Student: What surface does this binder cover, and on which protein?

Tutor: It covers a patch of helices, a loop and an adjoining strand on an antibiotic biosynthesis monooxygenase from Paracoccaceae. The binder is a helical minibinder of 83 residues.

Student: The target's sequence is: MADILHVIARIKAAPETLEELVASMRIMVAEVRQEPGCLRYDLTQSEDDPTVLVFVEEWASRADWDVHMAGDALARHSARTRPEMVREIEVHALGQIA

The binder starts as: SREEELIRGALEIAERMEKYGAFIMFWYLKRALREMEDRRKAAPLLRELKRELEEHLRRYPDFPERYRERTREMLREVEEMLR

Folding the sequences together gives this model.
């Protein structure tokens, strides 16, 4: 069986545009969940720091995730937003080891 | 200008990101610079983005080809905007 790819994407948002960024992310989540191989795509928010947003993702294959990363949903999200809305992006593509 | 300062800050942030984060930020930056009203102020920022795109290709030769092709596409678009 192909191994599920796990992804964590941590975004630190600029506080002054947090609501606008999250609104666009909600649209993107709905779109991404329809993409081939997307098994999980959950937008979460830190309880301690609301400007910390984390996507928790599962993909049927690395190839499916690669298509998503170059895909239209992410492109449309970027078109709805501006670069200064994001202060940090940290992405980890992860294999399950336990 | 305010717009110029915000974009310059985002370029600096993108420079410090890991390979996937930087790749995502390049799309944001390219779009913002294409839409920037003051084309004279956009040119030096486009040259900075060009440098970052080139460095990304050099630094990550093993990045999957789909991403590298998209990065080269972005580089060509930035070069066109500079002409």
């Amino acid at each position: 069986m192909a191994d599920i790819l796990h992804v964590i994407a941590r975004i630190k948002a600029a506080p002054e545009t947090l609501e606008e960024l999250v609104a666009s992310m909600r649209i993107m989540v709905a779109e991404v969940r329809q993409e081939p191989g997307c098994l999980r795509y959950d937008l979460t928010q830190s309880e301690d720091d609301p400007t910390v947003l984390v996507f928790v993702e599962e993909w049927a294959s690395r190839a499916d995730w690669d298509v998503h990363m170059a895909g239209d949903a992410l492109a449309r999200h970027s078109a709805r937003t501006r670069p200064e809305m994001v202060r940090e992006i940290e992405v980890h593509a992860l294999g399950q080891i336990a | 200008s305010r717009e110029e300062e915000l974009i310059r800050g985002a370029l600096e942030i993108a420079e410090r990101m890991e390979k996937y984060g930087a790749f995502i930020m390049f799309w944001y930056l390219k779009r913002a610079l294409r839409e920037m009203e003051d084309r004279r102020k956009a040119a030096p920022l486009l040259r900075e983005l060009k440098r970052e795109l080139e460095e990304h290709l050099r630094r990550y030769p093993d990045f999957p080809e789909r991403y590298r092709e998209r990065t080269r596409e972005m580089l060509r678009e930035v070069e066109e905007m500079l002409r």

Tutor: Every structure and every effect on binding here is computed, not measured.

Student: Taking the start as our working design, is the replacement Phe23Val a gain or a loss for binding?

Tutor: A predicted loss, so phenylalanine stays. Phe23, in the binder's second helix, only grazes the target's Met69, and the valine variant cannot be placed reliably on the target. So faint a contact hardly explains the loss; perhaps valine, with its low helix propensity, supports the fold less well.

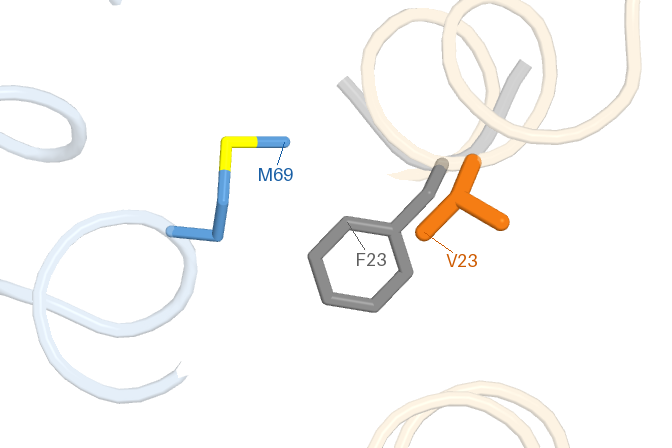
Phe23Val beside the target's Met69, with the old side chain gray, the new one orange and target residues blue. Dashes in these pictures mark polar contacts in a single prediction; the text counts only contacts that most of the models share.

Student: How would binding shift if the binder took on Tyr28Met?

Tutor: It is predicted to strengthen, and this becomes the working design. The tyrosine, in the second helix, hydrogen-bonds to the target's His77 and rests against Ser78 and Pro83. Methionine gives up that bond and lies along the target's Ser78, Thr81, Arg82 and Pro83. A bulky, rigid ring may fit poorly where this target helix runs into a loop.

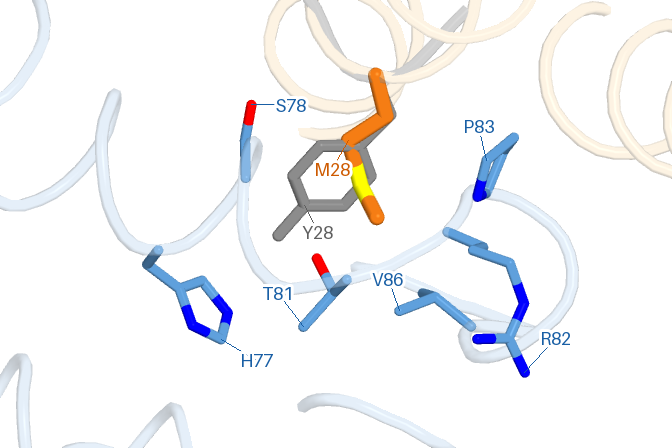
Tyr28Met with the target's His77, Ser78, Thr81, Arg82 and Pro83.

Student: Is Pro64Asp a neutral change as far as binding goes?

Tutor: No, it is predicted to be highly detrimental, and it is dropped. Pro64 sits in a binder loop with no lasting target contact, and the variant's placement is uncertain, so contacts give no explanation. Proline may hold the loop in shape, or aspartate may be repelled by the target's nearby Asp66.

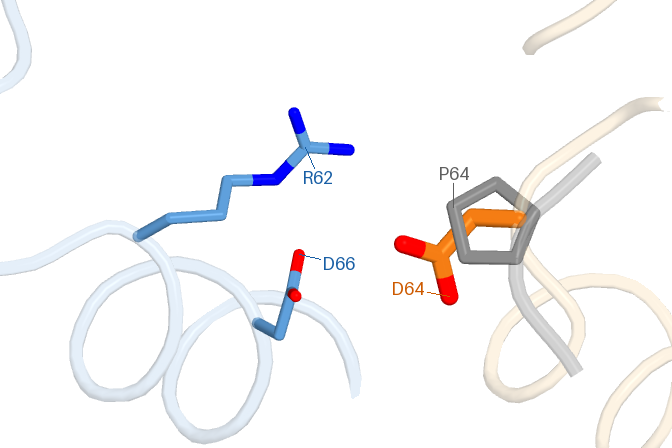
Pro64Asp laid onto the earlier design's pose, near the target's Arg62 and Asp66.

Student: Predict the effect of Ile13Arg on complex formation.

Tutor: Complex formation is predicted to be strongly favoured, and Arg13 joins the working design. Isoleucine, in the first helix, simply leans on the target's Arg87. Arginine keeps that contact and hydrogen-bonds to the target's backbone at Pro83, Val86 and Arg87. Its long side chain ends in donors well suited to backbone carbonyls, which probably accounts for the gain.

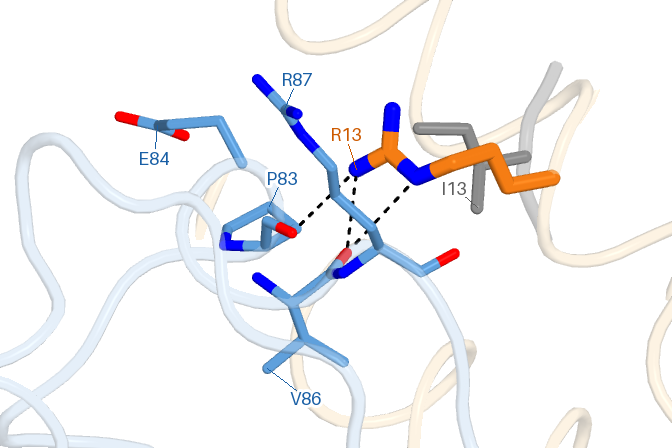
Ile13Arg with the target's Pro83, Glu84, Val86 and Arg87.

Student: Claim: the design with both Trp27Met and Tyr67Leu is predicted to bind better than the working design. Agree or disagree?

Tutor: Agree, it is modelled as binding better, and both replacements carry forward. In the second helix, the binder's Trp27 only brushes the target's Ala75 and Ser78, whereas methionine settles against Leu74. In the fourth helix, the binder's Tyr67 hydrogen-bonds to the target's Asp66 and touches Met69; leucine loses the bond and meets Met69 and Ala70.

Elsewhere, the binder's Met28 reaches target Val86, its Arg31 bonds to the backbone of target Ala79, and its Pro64 picks up a contact with target Asp66 while its Arg66 loses one. Smaller nonpolar side chains may suit this greasy patch, but neither replacement can be credited alone.

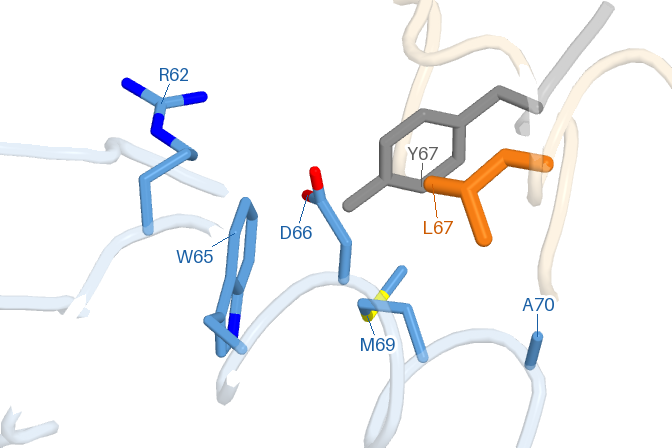
Tyr67Leu with the target's Trp65, Asp66, Met69 and Ala70.

Student: In your view, is Glu18Leu a gain or a loss?

Tutor: A large predicted loss, so glutamate remains. From a binder loop, Glu18 lies against the target's Glu90 and Val91 and hydrogen-bonds to the backbone of Val91. Leucine's side chain cannot make that bond and keeps no stable contact, which suggests a polar anchor on the strand matters. The binder's Arg31 also loses its bond to target Ala79.

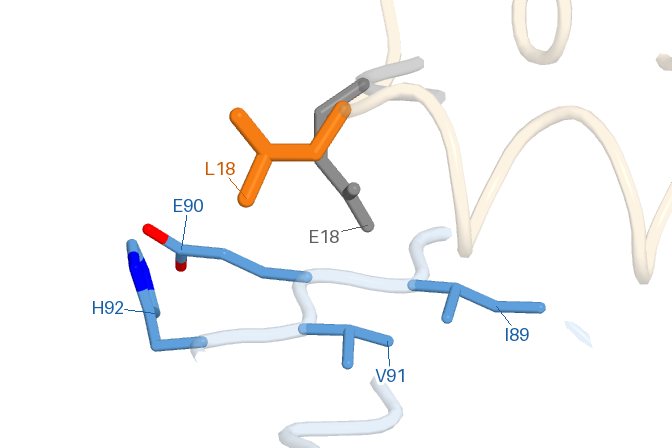
Glu18Leu with the target's Ile89, Glu90, Val91 and His92.

Student: How would binding respond to Met28Ala?

Tutor: It is expected to stay about the same, so the working design keeps Met28. Methionine touches the target's Ser78, Pro83 and Val86. Alanine still meets Pro83, and its backbone bonds to Ser78, though the bond from binder Arg31 to target Ala79 goes. The earlier gain here may owe more to removing tyrosine than to adding methionine.

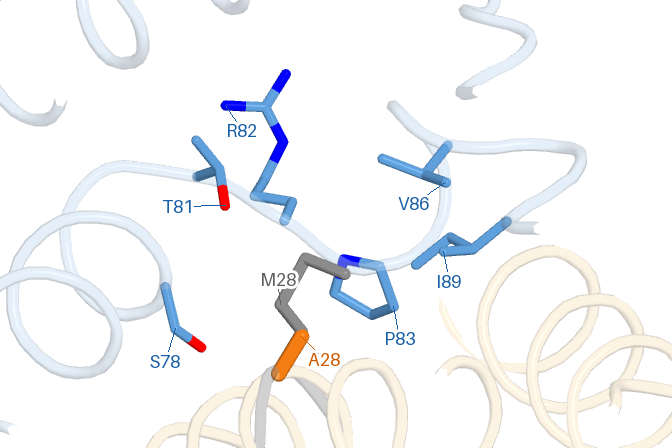
Met28Ala with the target's Ser78, Pro83 and Val86.

Student: Is Tyr20Gln neutral for binding?

Tutor: Yes, it is predicted to be neutral, and tyrosine stays. Tyr20, in the binder's second helix, hydrogen-bonds to the target's Arg62 and nestles against Trp65, Met69 and Val91. Glutamine keeps the packing without the bond, so that bond appears dispensable.

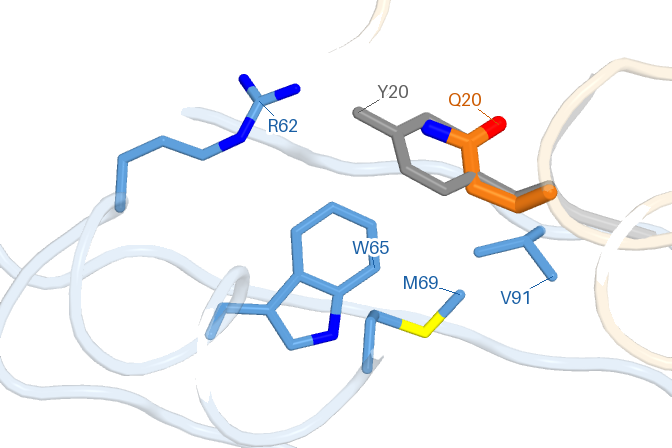
Tyr20Gln with the target's Arg62, Trp65, Met69 and Val91.

Student: What do you predict for complex formation with Arg66Met?

Tutor: It is predicted to be essentially unaffected, so the replacement is not adopted. At this fourth-helix position, both side chains lie against the target's Val67 and Ala70. Those nonpolar residues probably use arginine's hydrocarbon stem, which methionine can imitate.

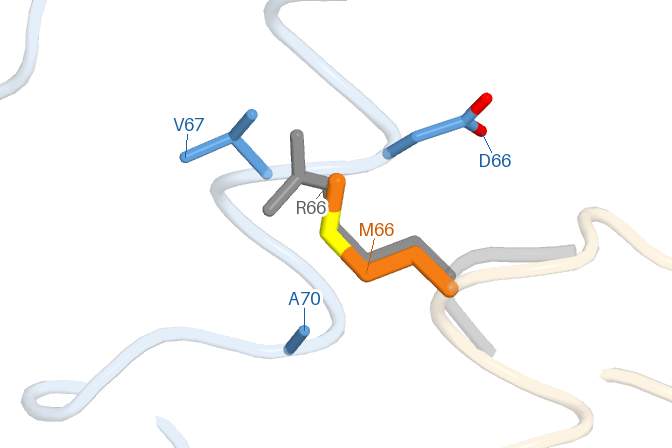
Arg66Met with the target's Asp66, Val67 and Ala70.

Student: Claim: Ile24Asp improves predicted binding over the working design. Agree or disagree?

Tutor: Disagree; it is modelled as binding worse and is set aside. Ile24, in the binder's second helix, presses against the target's Met69 and Ile89. Aspartate only skims those residues, along with Leu74 and Ser78. The likely cost is looser packing and a charge on a hydrophobic surface.

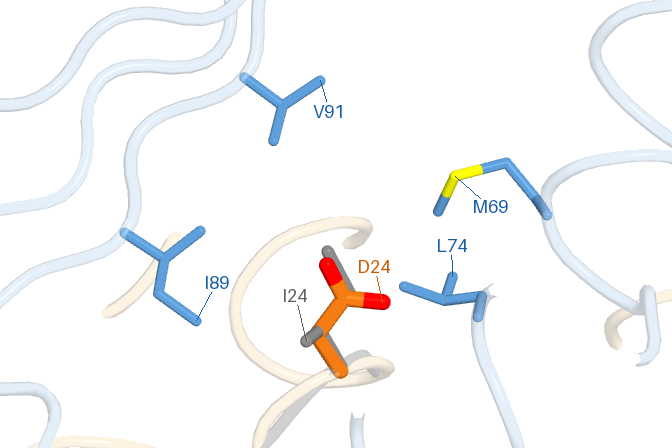
Ile24Asp with the target's Met69, Leu74, Ile89 and Val91.

Student: Would you call Met28Leu a gain or a loss?

Tutor: Neither; the prediction is a wash, and methionine stays. Leucine keeps the contacts with the target's Ser78 and Pro83 and trades Val86 for Arg82. One aliphatic side chain seems to serve about as well as another here.

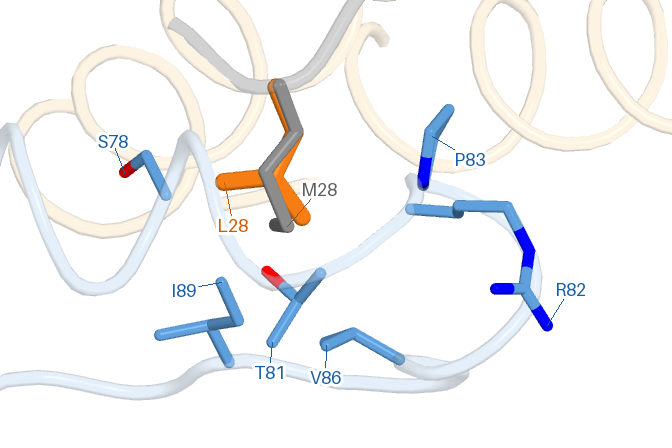
Met28Leu with the target's Ser78, Arg82, Pro83 and Val86.

Student: How would binding shift with Leu6His and Ala10Asp together?

Tutor: It is predicted to weaken, so neither is kept. Both lie in the binder's first helix. Leu6 rests on the target's Glu84, a contact histidine does not sustain. The binder's Ala10 touches target Pro83; aspartate does too, but brings its negative charge close to Glu84. Lost packing, repulsion or both could be responsible, and this design cannot separate them.

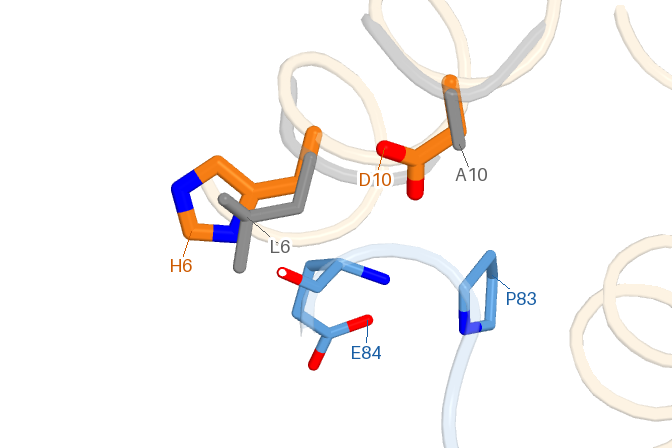
Leu6His and Ala10Asp with the target's Pro83 and Glu84.

Student: Is Ala32Lys a neutral replacement?

Tutor: Yes, computed binding is about the same, and alanine is retained. Either residue, in the second helix, touches the target's Pro83. Lysine puts a positive charge near target Arg82, and the binder's Arg13 loses its bond to the backbone of target Arg87. The contacts do not show why this is tolerated, though lysine's flexible tip may stay solvated.

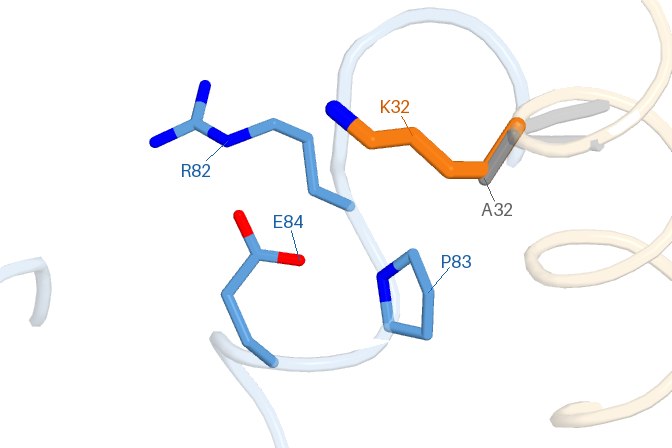
Ala32Lys with the target's Arg82, Pro83 and Glu84.

Student: Predict what Glu18Asp does to complex formation.

Tutor: It is predicted to leave it much as it is, so the working design keeps glutamate. Aspartate preserves the contacts with the target's Glu90 and Val91, including the backbone hydrogen bond. Set beside the leucine result, this suggests the carboxylate matters more than side-chain length.

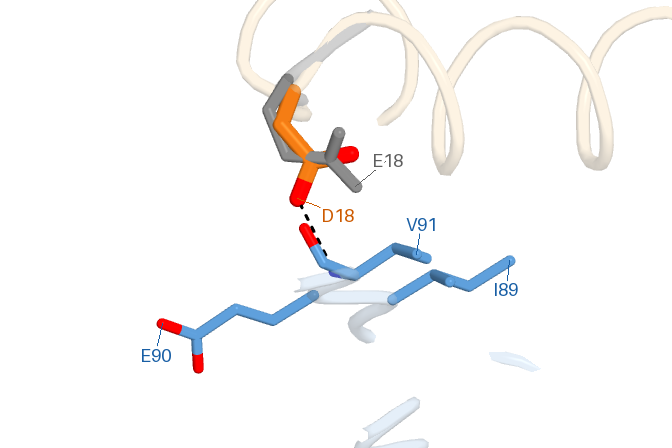
Glu18Asp with the target's Ile89, Glu90 and Val91.

Student: Claim: Met25Lys gives a better predicted binder than the working design. Agree or disagree?

Tutor: Disagree; it is expected to bind worse, and methionine remains. Met25, in the binder's second helix, fits against the target's Pro83, Val86 and Ile89. Lysine still touches Pro83 and Ile89 and bonds to the backbone of Pro83 and Val86, but the binder's Arg13 loses its bonds to target Pro83, Val86 and Arg87. Lysine appears to compete with arginine for the same backbone, so a new bond can come at a neighbour's expense.

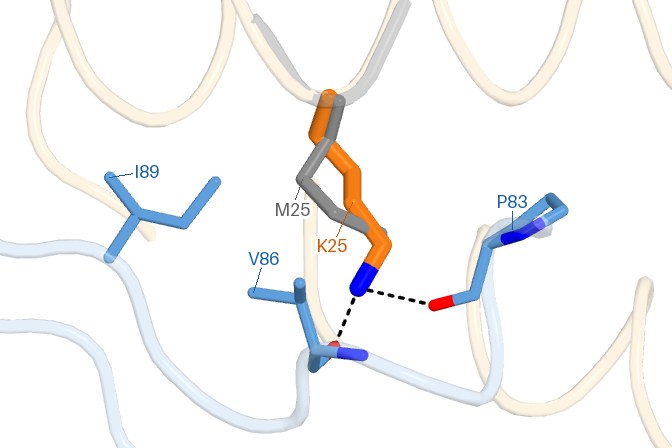
Met25Lys with the target's Pro83, Val86 and Ile89.

Student: Is Met28Gly a gain or a loss for binding?

Tutor: Neither, by prediction, so it is not taken up. Glycine gives up methionine's packing against the target's Ser78, Pro83 and Val86, while its backbone bonds to Ser78. The bond from binder Arg31 to target Ala79 also disappears. Side-chain packing at this position therefore seems optional.

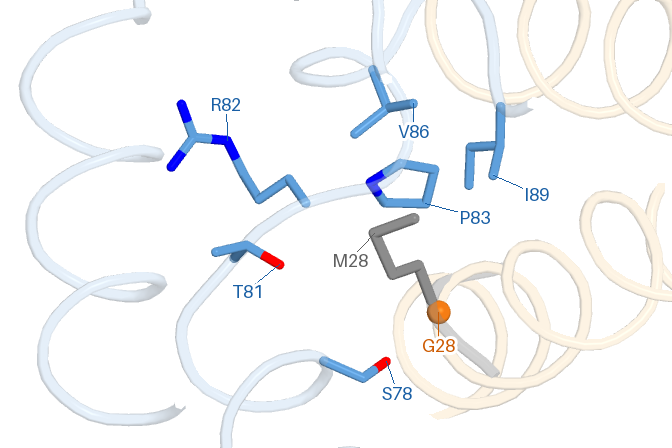
Met28Gly with the target's Ser78, Pro83 and Val86.

Student: Which design comes out best overall?

Tutor: The one carrying Ile13Arg, Trp27Met, Tyr28Met and Tyr67Leu. It is predicted to bind far better than the start, with a confidently modelled interface. Its sequence is: SREEELIRGALERAERMEKYGAFIMFMMLKRALREMEDRRKAAPLLRELKRELEEHLRRYPDFPERLRERTREMLREVEEMLR

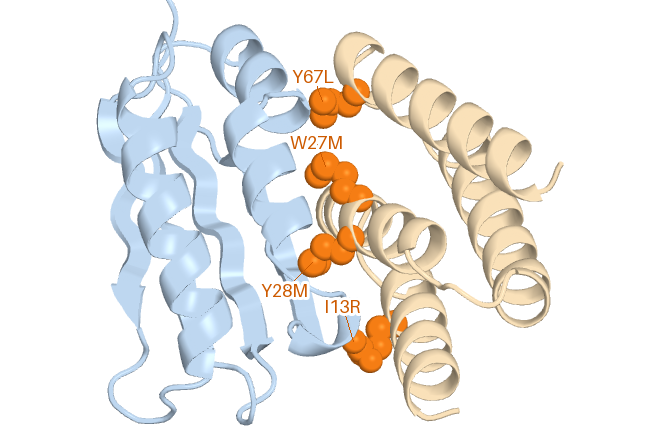
The whole final complex, with the target pale blue, the binder pale orange and the side chains that differ from the start as orange spheres.

Student: What does this target want from a binder, then?

Tutor: The predictions favour hydrogen bonds to the target's backbone alongside a hydrophobic centre. The bonds come from arginine at binder position 13, reaching target Pro83, Val86 and Arg87, and from glutamate or aspartate at 18, reaching target Val91. The centre favours nonpolar side chains, with the binder's Ile24 and Met25 covering target Met69, Pro83, Val86 and Ile89. The binder's Met27 and Leu67 are favoured as a pair, and its Phe23 and Pro64 are worth keeping, though the reasons are less clear.

Binder position 28 accepts methionine, leucine, alanine or glycine, with tyrosine faring worse. Glutamine at 20, lysine at 32 and methionine at 66 are each tolerated. The predictions argue against leucine at 18, aspartate at 24 or 64, histidine at 6 combined with aspartate at 10, and lysine at 25, where it seems to displace the bonds of the binder's Arg13.